Student: What is the target?

Tutor: A DUF7344 domain-containing protein from Halobacteria, possibly just one domain of it.

Student: Here are the starting sequences.

Target: MIMLDEQLDILSDARRRDLLLALSNETPRTVRTNTAAIQRTEERRDATRMYHIHLPKLEDCGYICWNKETERVTKGPKFAEIQPLLELVTEYEEEYLDSVSPCDSL

Helical minibinder, 91 residues: NNSEEEEEEELSEAELRELKNIMILLYELSEFAEKNPKAFEKILEIFSAEDIERLLRMYERNEKRFKRKFPGAADKLDDVIKFLRELLAAQ

Where do they meet?

Tutor: Mainly on two helical stretches of the target, L4 to S12 and P84 to Y96, where leucines and tyrosines lie among acidic residues. All structures and binding outcomes here are computed, not measured. Each candidate mutates the parent sequence, the best binder so far, and is compared with it.

Student: What does I24→Q do?

Tutor: The predicted effect is neutral, so the parent sequence stays. Neither side chain at this position in the binder's first helix makes steady contact with the target, although binder I22 gains a contact with target D5.

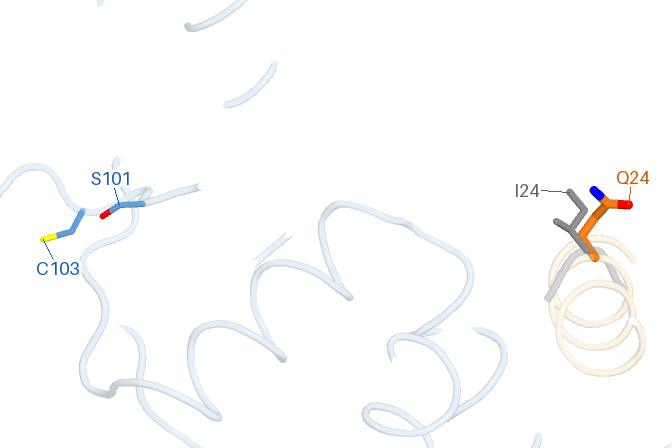
I24→Q near target S101 and C103, with the old side chain gray, the new one orange and target residues blue. Here and below, any dashes link polar atoms that lie close in one sampled model; a bond that most other predictions lack is treated as absent in the text.

Student: And L26→N?

Tutor: Predicted binding is about the same, and the mutation is not kept. Leucine rests against target L8, while the polar asparagine only grazes it, so this contact seems dispensable.

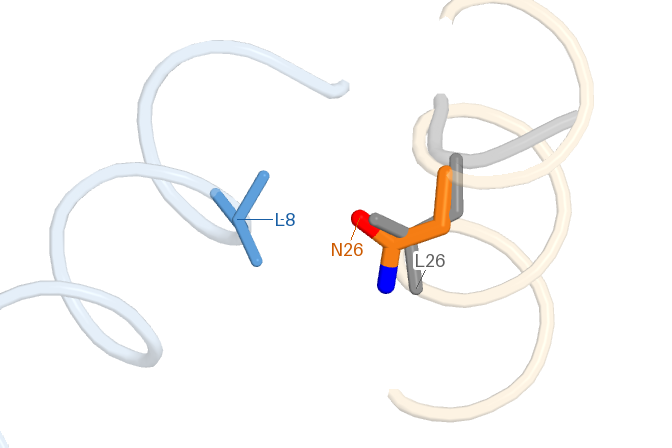
L26→N beside target L8.

Student: What about I22→H with R54→K?

Tutor: Together they leave predicted binding essentially unchanged, and neither is kept. Histidine retains isoleucine's contacts with target L8 and D9 and adds a hydrogen bond to the D9 backbone. In the binder's third helix, lysine loses arginine's salt bridge to target D5. Gain and loss may cancel.

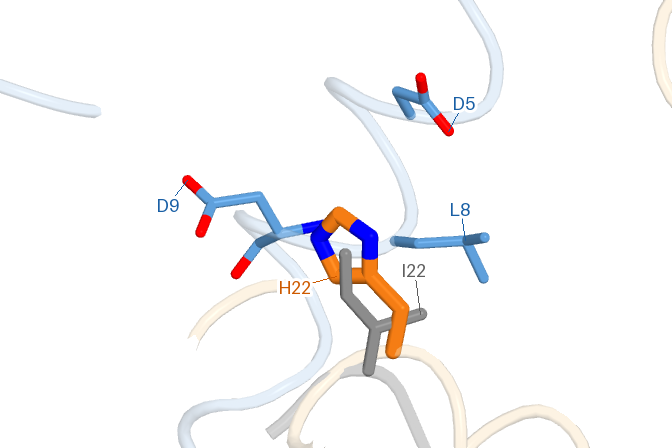
I22→H with target D5, L8 and D9.

Student: How does L25→M fare?

Tutor: It is predicted to strengthen binding and gives a new parent sequence. Methionine keeps leucine's contacts with target L8, L11 and V89 and also reaches S12. Its longer, flexible chain probably fits better where the two target stretches meet. Binder N21 also gains a hydrogen bond to target D9.

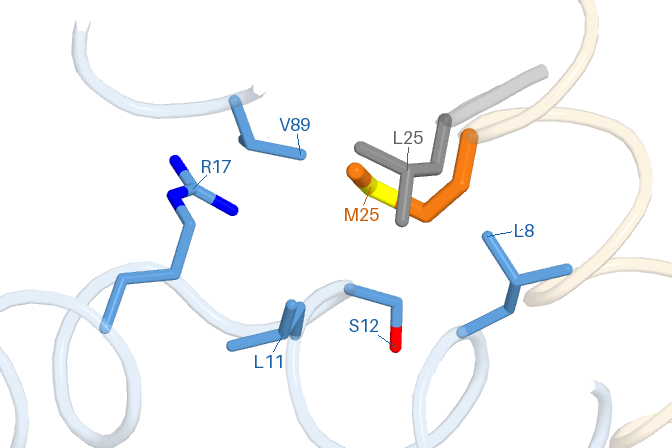
L25→M among target L8, L11, S12, R17 and V89.

Student: What happens with E31→Y and R54→T?

Tutor: The predicted effect is negative, so both are dropped. Tyrosine lies against target Y92 and Y96, where glutamate only brushed Y92. Threonine touches target I2 but gives up the D5 salt bridge. That loss might matter, though the earlier candidate with K54 tolerated it.

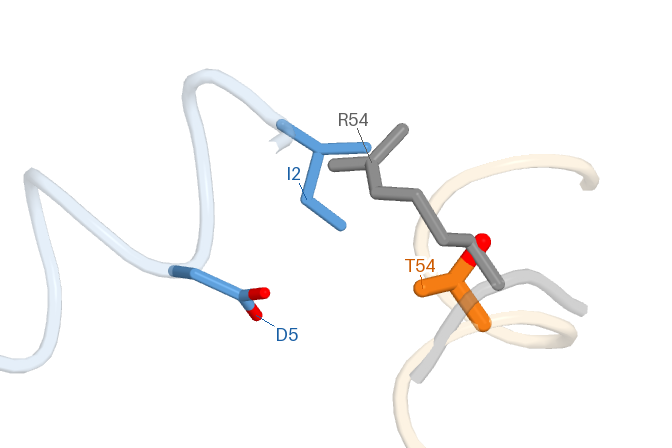
R54→T with target I2 and D5.

Student: And L29→K with L55→Q?

Tutor: This pair is predicted to weaken binding greatly and is discarded. The complex cannot be modelled reliably, so the new contacts are unknown. In the parent sequence, L29 sits against target L88, and L55 skims target L4, D5 and L8. A charge or amide may be costly beside those leucines, but either mutation could be responsible.

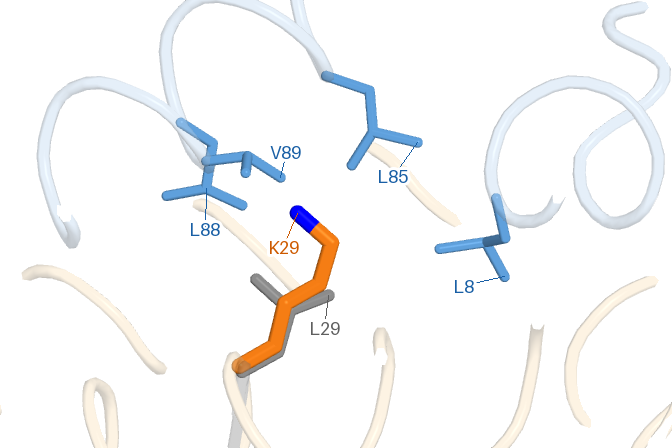
L29→K laid onto the earlier design's pose, with target L8, L85, L88 and V89.

Student: What about N36→R, I46→S and D51→L?

Tutor: The predicted effect is strongly negative, and the parent sequence stands. Before mutation, loop residue N36 hydrogen-bonds to target E95, I46 in the second helix covers target P84, L85 and L88, and D51 touches target L4. A small, polar serine may leave that hydrophobic patch bare, but this candidate's placement is too uncertain to tell.

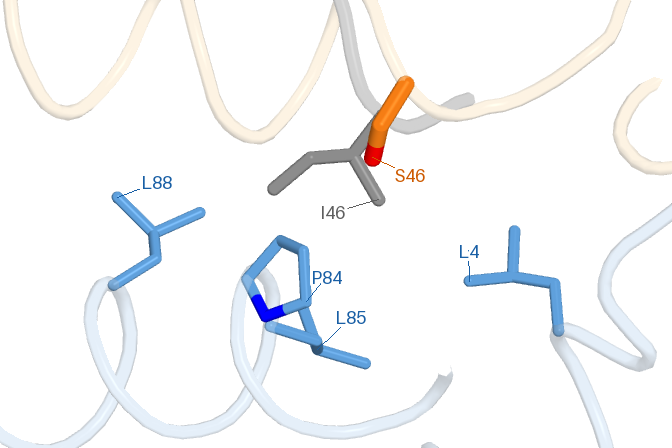
I46→S laid onto the earlier design's pose, with target L4, P84, L85 and L88.

Student: And D51→S on its own?

Tutor: It is predicted to weaken binding, so aspartate stays. Both side chains touch target L4, and the contacts do not explain the difference.

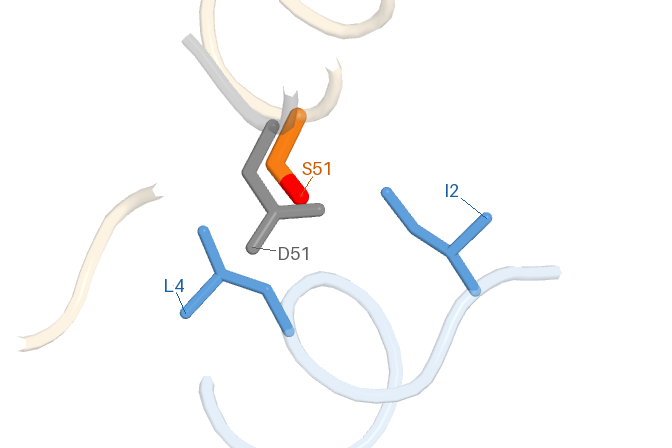
D51→S with target I2 and L4.

Student: How about F32→L, K42→M and I43→V?

Tutor: They are predicted to weaken binding sharply and are not kept. All three original residues contact target L88. F32 also spans target E91, Y92 and E95, and K42 forms a salt bridge with E91. Shrinking two hydrophobic side chains while removing a charge plausibly undermines this region, though no dependable binding arrangement emerges to show it.

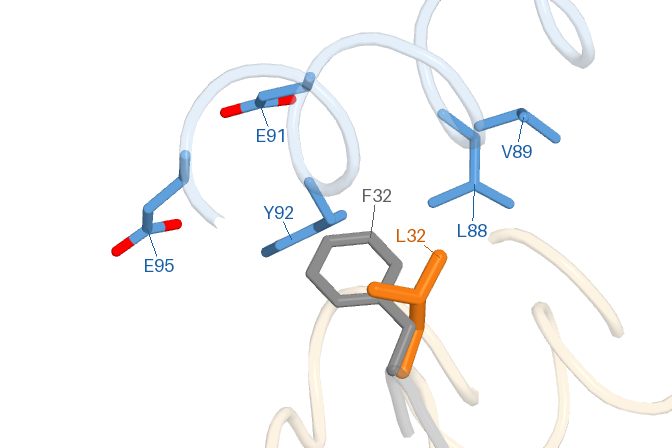
F32→L with target L88, V89, E91, Y92 and E95.

Student: What do N21→Q, E28→Q and F32→Q do?

Tutor: Their predicted effect is strongly negative, so the parent sequence is unchanged. Q21 loses asparagine's hydrogen bond to target D9. Q28 leaves target Y92 and only brushes E93. Q32 retains just Y92 from the broad surface phenylalanine covered. Contacts thin out along both target stretches, so no single mutation can be blamed.

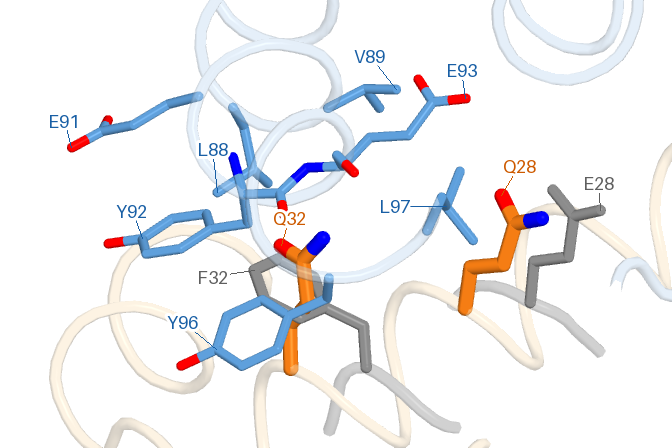
F32→Q and E28→Q with target residues including L88, E91, Y92 and E93.

Student: And N21→R, K42→R and K76→R?

Tutor: The predicted effect is positive, and all three enter the parent sequence. R21 turns the hydrogen bond with target D9 into a salt bridge, despite lying near the positive target K57. R42 keeps lysine's L88 contact and E91 salt bridge, and position 76, in the fourth helix, has no steady target contact either way. The new charge pair is a likely contributor, though it is not isolated.

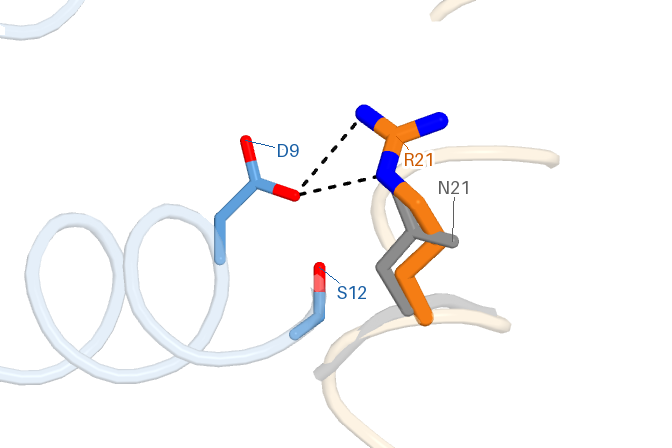
N21→R with target D9 and S12.

Student: What about I22→K, R42→N and R54→N?

Tutor: This candidate is predicted to weaken binding severely and is set aside. I22 lay against target D5, L8 and D9, while R42 and R54 paired with target E91 and D5. Neutral asparagines cannot form those salt bridges, and lysine may suit L8 poorly. These are inferences, since the candidate has no trustworthy modelled position.

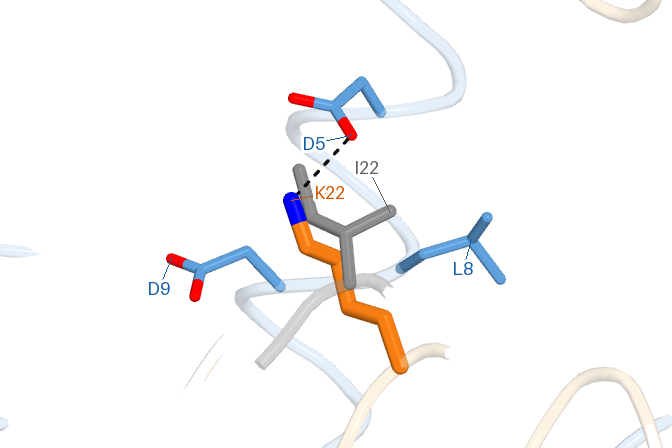
I22→K with target D5, L8 and D9.

Student: How do E18→R and E28→F fare?

Tutor: They are predicted to strengthen binding, and both are carried forward. E18 placed a negative charge near target D9, and arginine replaces that likely repulsion with a salt bridge. F28 gives up glutamate's hydrogen bond to target Y92 but sets an aromatic ring against it, and binder E31 now contacts Y92 too. Either mutation, or both, could explain the gain.

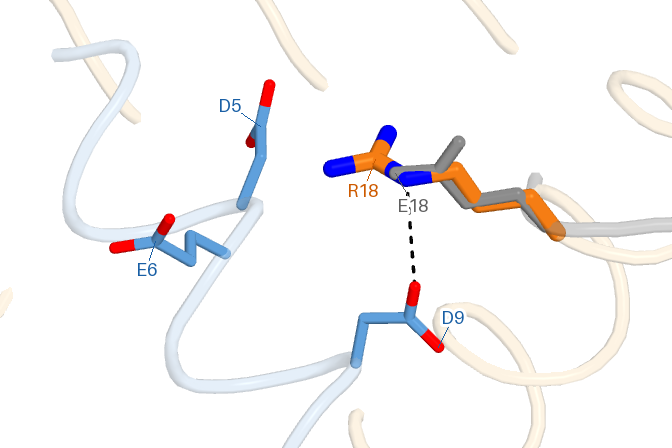
E18→R with target D5, E6 and D9.

Student: And K20→H with I24→Q?

Tutor: The predicted effect is positive, making this the parent sequence. Position 20 has no steady target contact before or after, Q24 just grazes target C103, and binder F28 gains a contact with target L97. I24→Q alone was neutral in the starting design, so histidine or the changed surroundings may matter, but the contacts explain little.

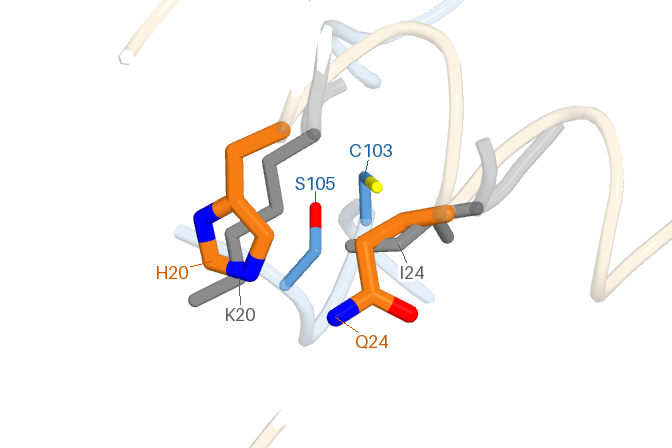
I24→Q and K20→H with target C103 and S105.

Student: What does E6→D do?

Tutor: The predicted effect is negligible, and it is not adopted. This binder loop position has no steady target contact with either acid. Elsewhere, binder F28 and F32 lose their contacts with target L97 and Y96, respectively, at no apparent cost.

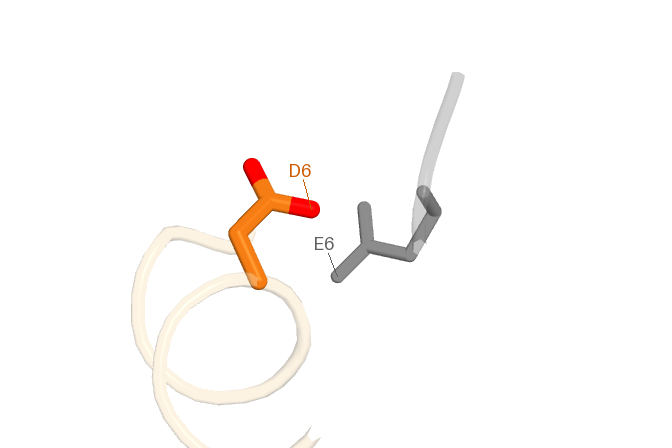
E6→D with the old binder laid onto the new pose, and no target residue close enough to draw.

Student: What about F32→A, N36→S and D51→S?

Tutor: Predicted binding holds roughly level, so the parent sequence stays. Alanine keeps phenylalanine's contacts with target Y92 and Y96 but loses L88 and E91. S36 hydrogen-bonds to Y92, where asparagine only skimmed Y96, and S51 still touches target L4. Binder A39 and I46 gain contacts with Y92 and L88, respectively, while binder E31 and K35 lose theirs with Y92. This rearrangement may compensate for the missing ring.

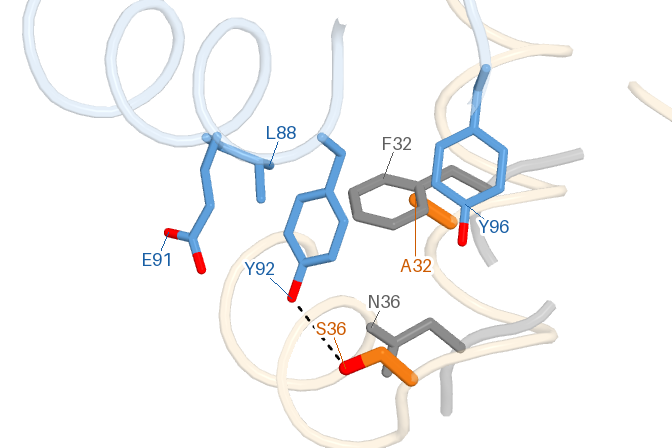
F32→A and N36→S with target L88, E91, Y92 and Y96.

Student: And F28→I, F32→L and I43→E?

Tutor: The combination is predicted to weaken binding and is not kept. F28 reached target V89, Y92, E93 and L97, whereas isoleucine makes no steady contact. L32 keeps target Y92 and Y96 but loses L88 and E91. E43 still touches L88, now bringing a charge to that hydrophobic surface, and binder K35 loses its hydrogen bond to Y92. Each could contribute.

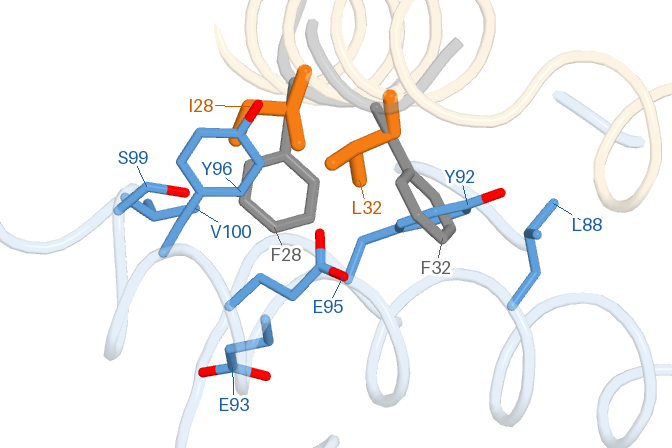
F32→L and F28→I with target residues including L88, Y92, E93 and Y96.

Student: Which design is best overall?

Tutor: The one carrying E18→R, K20→H, N21→R, I24→Q, L25→M, E28→F, K42→R and K76→R. It is predicted to bind far better than the starting design, with a confidently modelled interface.

Final sequence: NNSEEEEEEELSEAELRRLHRIMQMLYFLSEFAEKNPKAFERILEIFSAEDIERLLRMYERNEKRFKRKFPGAADRLDDVIKFLRELLAAQ

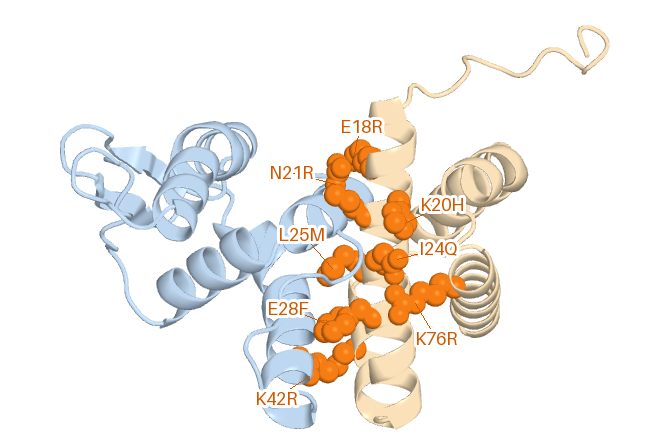
The final complex, with the target pale blue, the binder pale orange and side chains that differ from the start as orange spheres.

Student: So what does this target want from a binder?

Tutor: The predictions favor a hydrophobic center bordered by positive charges. Binder M25 spans target L8, L11, S12 and V89, and is the only mutation that helps by itself. Binder I22 covers target L8, L29 and I43 meet target L88, and I46 meets target P84. Binder F28 and F32 flank target Y92, although F32 appears replaceable when neighbors compensate.

Around that center, the favored design has arginines facing acids: binder R18 with target D5, E6 and D9, R21 with D9, R42 with E91, and R54 with D5. It also retains binder D51 beside target L4.

The predictions argue against charged or small polar residues at binder 29, 43 and 46, removing both aromatic rings, or dropping several salt bridges together. Those warnings come from combined mutations, so they apply more firmly to regions than to single positions.